User: The target is the ECU04_0575 protein from Encephalitozoon.

Target sequence: MEFQASLRLPCEDPEVVGAAISSEDDGVDRQSAVYSHEDGYLVVNVSAPRAKDLTKSLSSILSRFKLSVETIEMCKELREKRQAK

Starting antibody Fv, numbered sequentially along each chain: VH: QVQLQQSGAELVKPGASVKLSCKASGYSFTRRSMQWVKQRPGQGLEWIGEINAGLNMINYNQKFKGKATLTVDTSSSTAYMQLSSLTSEDSAVYYCANLGFITSYWGQGTTLTVSS VL: DVVMTQTPLSLPVSLGDQASISCRSSQSVDDDDDDYALHWYLQKPGQSPKLLIYKISNRASGVPDRFSGSGSGTDFTLKISRVEAEDLGVYFCSQIALFSATFGGGTKLEIK

Model: The structures and binding effects here, however plausible, are computed rather than measured.

User: The first round combines VH G54Y, F101Q and T103R with VL D32Q. Is the result predicted to bind more strongly or more weakly?

Model: Far more weakly, with no reliable pose. Originally, VH Phe101 rests against target Ser63, Lys66 and Leu67, and VH Thr103 hydrogen-bonds to target Glu70. Replacing both may undo that anchorage, but four simultaneous mutations leave the cause open.

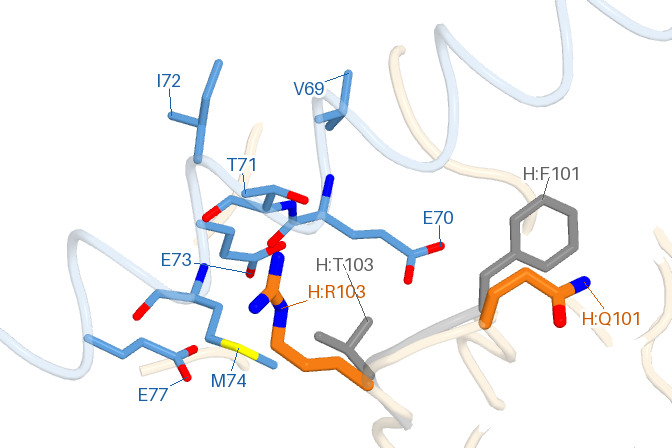
VH F101Q and T103R overlaid on the earlier pose near target Glu70, Glu73 and Met74, with old side chains gray, new ones orange and target residues blue. Only one of the repeated predictions is pictured each time, with dashes for its possible hydrogen bonds; the text counts only contacts that most of the models share.

User: Is predicted binding diminished by VH Y105H?

Model: Yes, greatly, and no dependable pose emerges. VH Tyr105 hydrogen-bonds to target Glu77, and the shorter histidine may be unable to reach it.

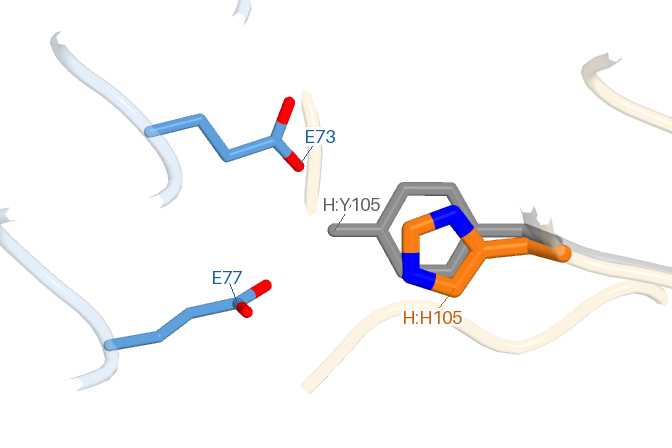
VH Y105H overlaid on the earlier pose, beside target Glu73 and Glu77.

User: Up, down or flat: modelled binding after VH L99Q?

Model: Sharply down, with the placement uncertain. VH Leu99 bonds to target Lys66 through the backbone, which glutamine also has, so contacts alone don't explain this. The leucine may support the shape of CDR-H3.

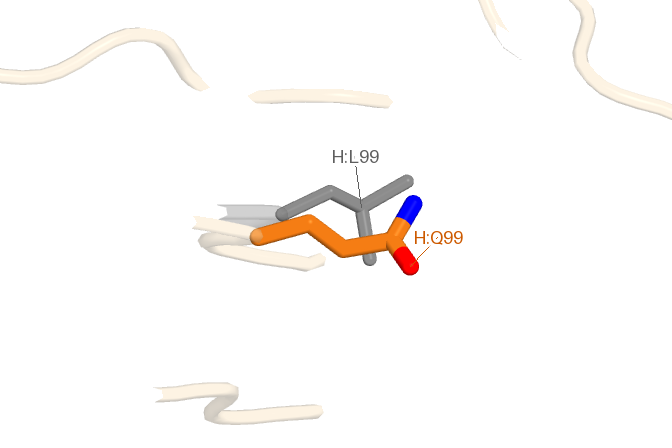
VH L99Q overlaid on the earlier pose, with no target residue near enough to draw.

User: Would VH L55Q give a stronger or weaker predicted binder?

Model: Weaker. VH Leu55 only grazes target Arg8, Leu9 and Pro10, whereas glutamine packs against Leu9. Closer contact brings no benefit, perhaps because a polar amide suits this nonpolar neighbor poorly.

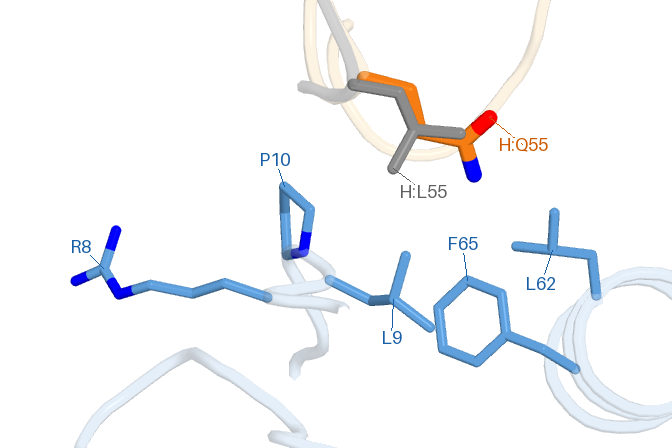
VH L55Q near target Arg8, Leu9 and Pro10.

User: Does VH R31L diminish predicted binding?

Model: No, it enhances it, and this variant becomes the incumbent. VH Arg31 forms a salt bridge with target Glu12, while leucine packs against Pro10 and Glu12. Exposed salt bridges often contribute little, so covering the proline ring may be worth more.

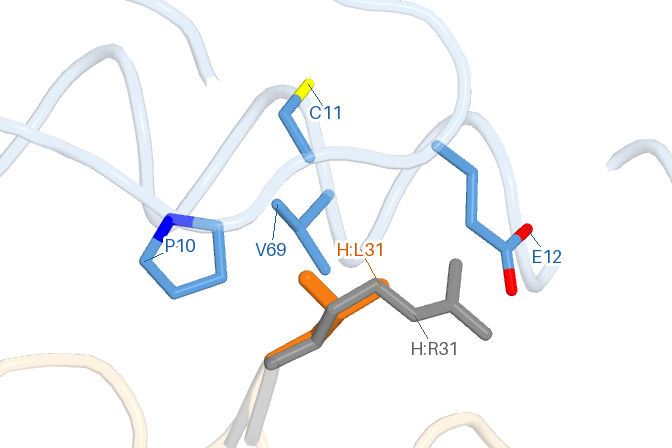
VH R31L beside target Pro10, Cys11 and Glu12.

User: Is modelled binding up, down or flat after VL D31P?

Model: Roughly flat, so the incumbent stays. Neither aspartate nor proline makes lasting contact with the target from this CDR-L1 position.

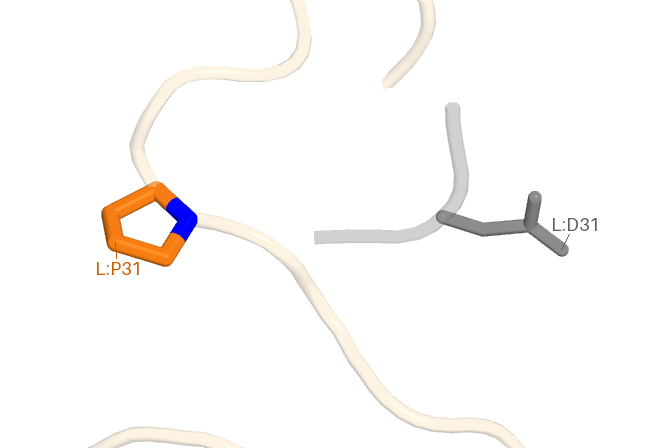
VL D31P with the old binder overlaid on the new pose and no target residue near enough to draw.

User: Next come VH L99M, G100P and Y105Q with VL D33E. Stronger or weaker in the predictions?

Model: Much weaker, without a credible pose. The mutations remove VH Tyr105, the partner of target Glu77, replace VH Leu99 and stiffen the loop where VH Gly100 skims target Lys66 and Glu70. Any of these could be responsible.

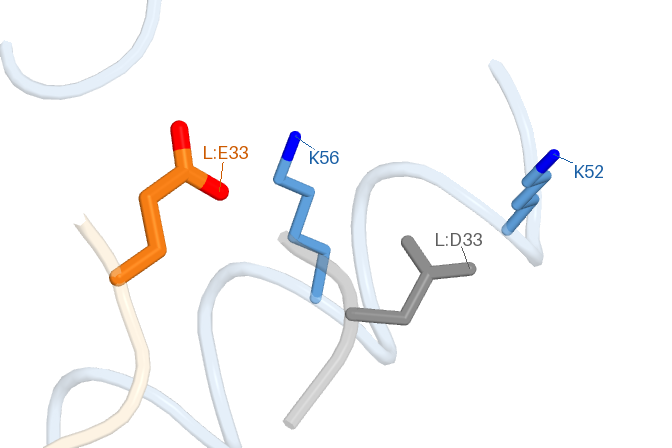
VL D33E overlaid on the earlier pose, near target Lys52 and Lys56.

User: Is binding expected to diminish with VH F101E?

Model: Yes, severely, and the pose becomes uncertain. The phenylalanine ring covers target Ser63, Lys66 and Leu67. Glutamate gives up that broad nonpolar surface and brings negative charge near target Glu70, both probably costly.

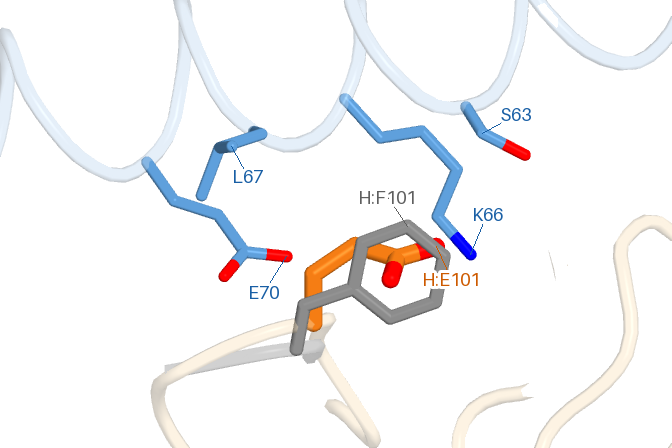
VH F101E among target Ser63, Lys66, Leu67 and Glu70.

User: Up, down or flat for predicted binding with VH L99P?

Model: Far down, with no trustworthy pose. Proline restricts the backbone that bonds to target Lys66. Since glutamine also fares badly, the loop may depend on the leucine side chain itself.

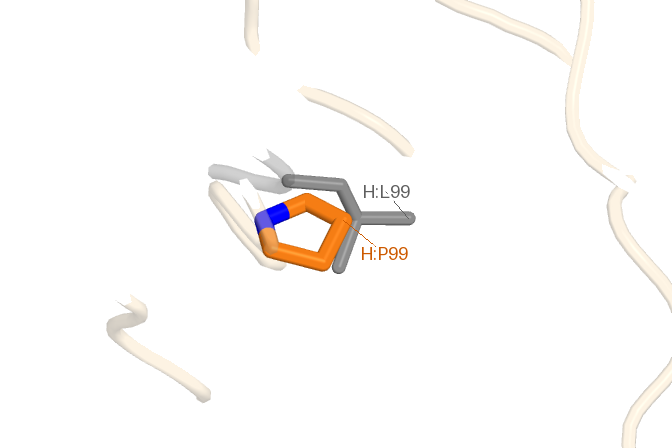
VH L99P overlaid on the earlier pose, with no target residue near enough to draw.

User: Take VH S33A with VL D34I, Y36T and A37V. Is that a stronger or weaker predicted binder?

Model: Stronger, and all four mutations join VH R31L in the incumbent. VL Asp34 has no stable contact, but isoleucine packs against target Ser60, Ser63 and Arg64, extending the grip along the helix. That is a plausible source of the gain, though the other three mutations, which make no steady contact, could help indirectly.

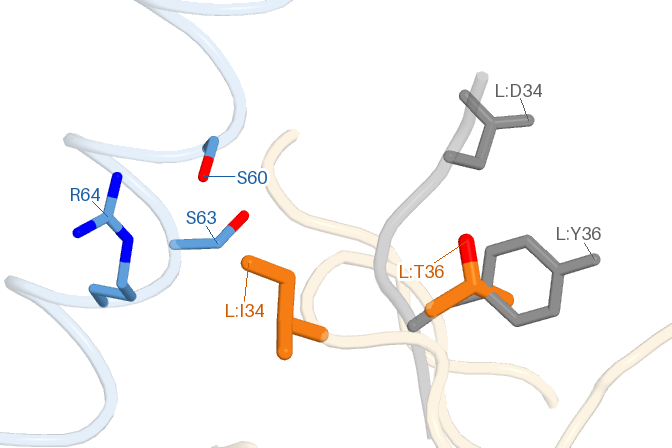
VL D34I and Y36T near target Ser60, Ser63 and Arg64, with the old binder overlaid on the new pose.

User: Do the reversions VH L31R and VL I34D, T36Y and V37A diminish predicted binding?

Model: Yes, so the incumbent stands. VH Arg31 regains its salt bridge to target Glu12 but lies near the like-charged Lys76. VL Asp34 trades the isoleucine's packing for a backbone hydrogen bond to target Ser63 and sits near the acidic Glu24. VH Arg32 also stops packing against target Glu70. Charge repulsion may contribute, and VH S33A alone evidently cannot preserve the gains.

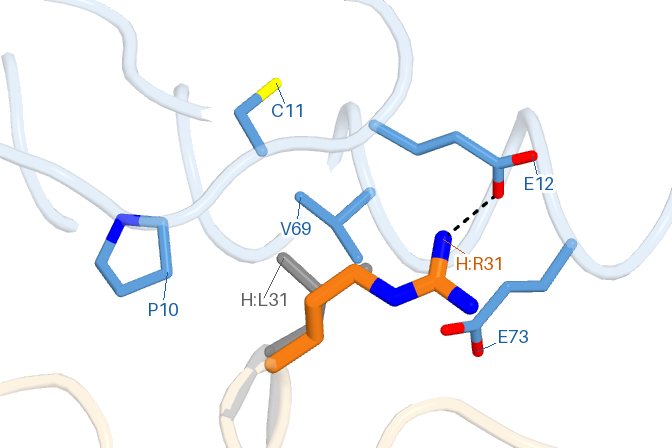
VH L31R near target Pro10, Glu12 and Glu73.

User: Modelled binding after VH G54R: up, down or flat?

Model: Steeply down. Glycine just brushes target Pro10, while arginine packs against Pro10 and Phe65. However, VH Arg32's packing on target Glu70 disappears, as do the backbone bonds from VH Leu99 to target Lys66 and VH Thr103 to target Glu70. The added bulk seems to dislodge the central contacts.

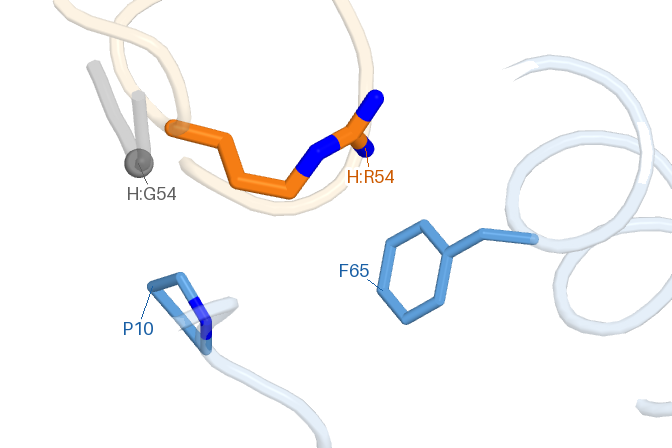
VH G54R beside target Pro10 and Phe65.

User: Would VH G54L, L55Y and F101Y with VL L98N be predicted stronger or weaker?

Model: Much weaker, and the pose changes. VH Leu54 meets target Val16, and VH Tyr55 moves to target Thr71, Ile72, Cys75 and Arg79. VH Tyr101 bonds through the backbone to target Glu24 instead of Glu70. VL residue 98 leaves target Ser59 and Leu62 for Thr71 and Met74. Crowding at VH position 54 could again contribute, but this round cannot separate the mutations.

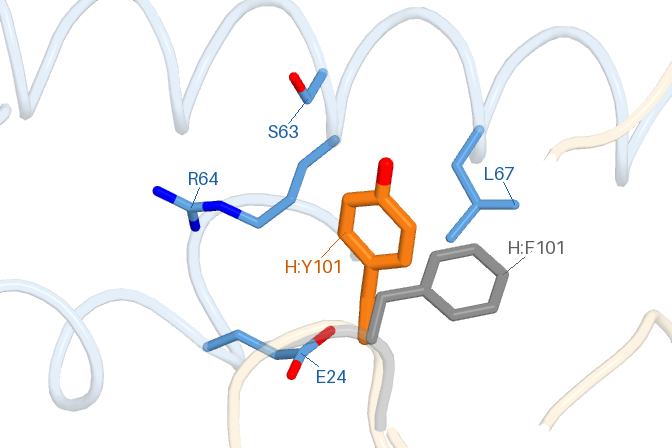
VH F101Y near target Glu24, Ser63, Arg64 and Leu67, with the old binder overlaid on the new pose.

User: Is computed binding diminished in the VH I102M variant?

Model: Yes. Isoleucine packs against target Leu67, Glu70, Thr71 and Met74. Methionine keeps the backbone bond to Glu70 but packs only against Leu67 and Met74. Isoleucine's size and branched shape apparently fit this patch better.

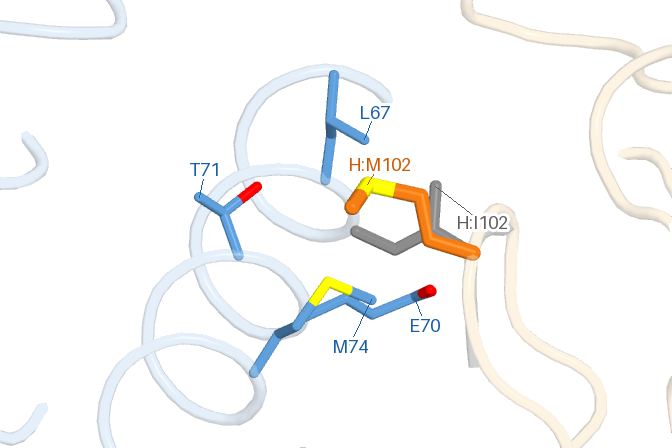
VH I102M against target Leu67, Glu70, Thr71 and Met74.

User: Up, down or flat in the predictions for VH R32N, L99I, F101W and Y105P?

Model: Heavily down, with no convincing pose. The mutations remove VH Arg32's salt bridge to target Glu73 and VH Tyr105's hydrogen bond to target Glu77. They also alter the sensitive VH positions 99 and 101, so blame cannot be apportioned.

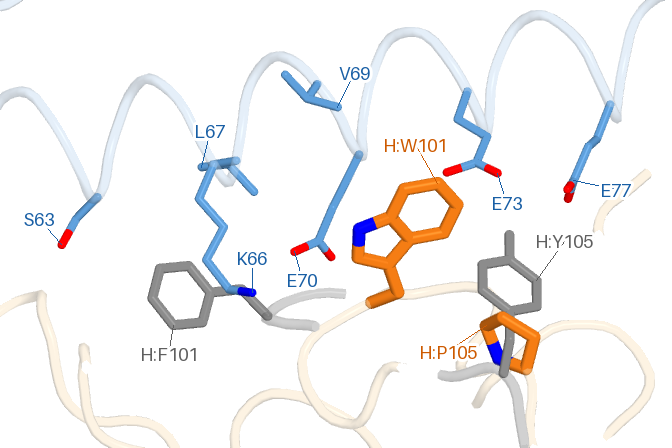
VH F101W and Y105P overlaid on the earlier pose, along target Lys66, Glu70, Glu73 and Glu77.

User: What about VH G100R, F101L and I102V with VL I34R: a stronger or weaker predicted binder?

Model: Far weaker. VH Arg100 gains salt bridges to target Glu70 and Glu73, but VH Leu101 loses target Ser63, VH Val102 loses target Leu67 and Thr71, and VL Arg34 makes no steady contact. The backbone bonds of VH Leu99 and Thr103 vanish too. The new charge pairs apparently cannot compensate for the poorer fit.

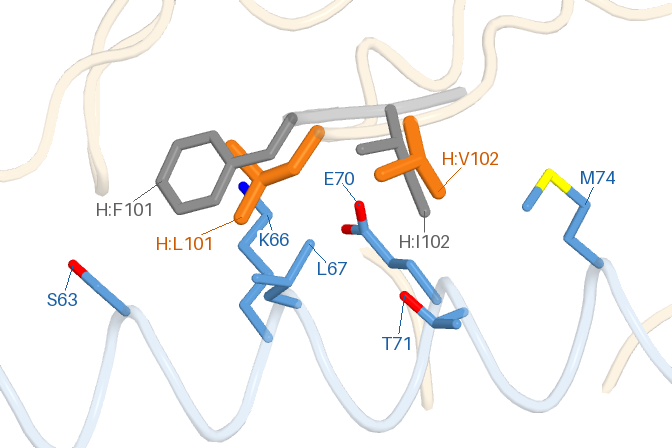
VH F101L and I102V along target Lys66, Leu67, Glu70 and Met74.

User: Is predicted binding diminished by VH T30M and I102Y with VL I34T and L98M?

Model: Yes, drastically, and no pose is reliable. All four original residues pack against the target, including VH Thr30 on Pro10 and VL Leu98 on Ser59 and Leu62. Tyrosine may be too bulky for VH position 102, though it is not tested alone.

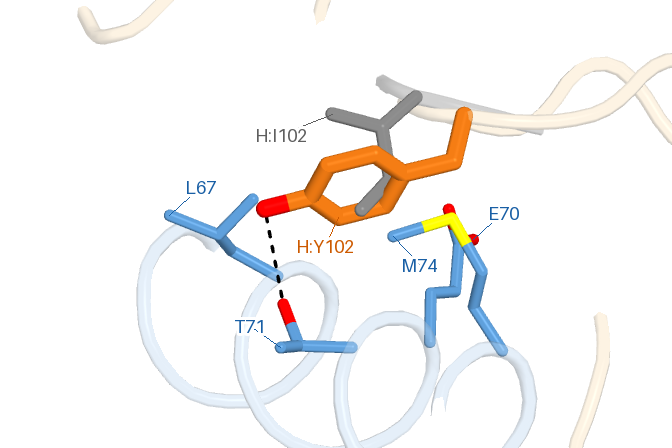
VH I102Y near target Leu67, Glu70, Thr71 and Met74.

User: Which design is best overall?

Model: The incumbent from round ten, carrying VH R31L and S33A with VL D34I, Y36T and A37V. It is predicted to bind far better than the start, with moderate confidence in the interface.

Final sequence: VH: QVQLQQSGAELVKPGASVKLSCKASGYSFTLRAMQWVKQRPGQGLEWIGEINAGLNMINYNQKFKGKATLTVDTSSSTAYMQLSSLTSEDSAVYYCANLGFITSYWGQGTTLTVSS VL: DVVMTQTPLSLPVSLGDQASISCRSSQSVDDDDIDTVLHWYLQKPGQSPKLLIYKISNRASGVPDRFSGSGSGTDFTLKISRVEAEDLGVYFCSQIALFSATFGGGTKLEIK

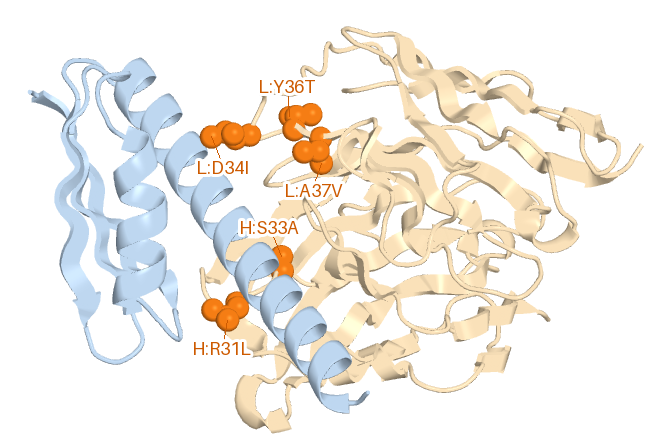
The final complex, with the target pale blue, the binder pale orange and side chains that differ from the start as orange spheres.

User: What does this target want from a binder?

Model: The predictions favor a close fit between CDR-H3 and the target helix around Glu70. VH Phe101 supplies an aromatic ring against target Ser63, Lys66 and Leu67, and VH Ile102 a branched hydrophobic chain reaching target Thr71 and Met74. Both, along with VH Thr103, make backbone bonds to target Glu70. VH Leu99 appears to support the loop, while VH Arg32 and Tyr105 offer a positive charge and a long hydrogen-bond donor to target Glu73 and Glu77 respectively.

At the edges, the predictions favor nonpolar packing: VH Leu31 by target Glu12, VL Leu98 by target Ser59 and Leu62 and, less certainly as an individual contribution, VL Ile34 by target Ser60, Ser63 and Arg64. They disfavor bulk at VH position 54, glutamine at VH position 55, substitutions in the CDR-H3 anchors, and new contacts that cost the central backbone bonds.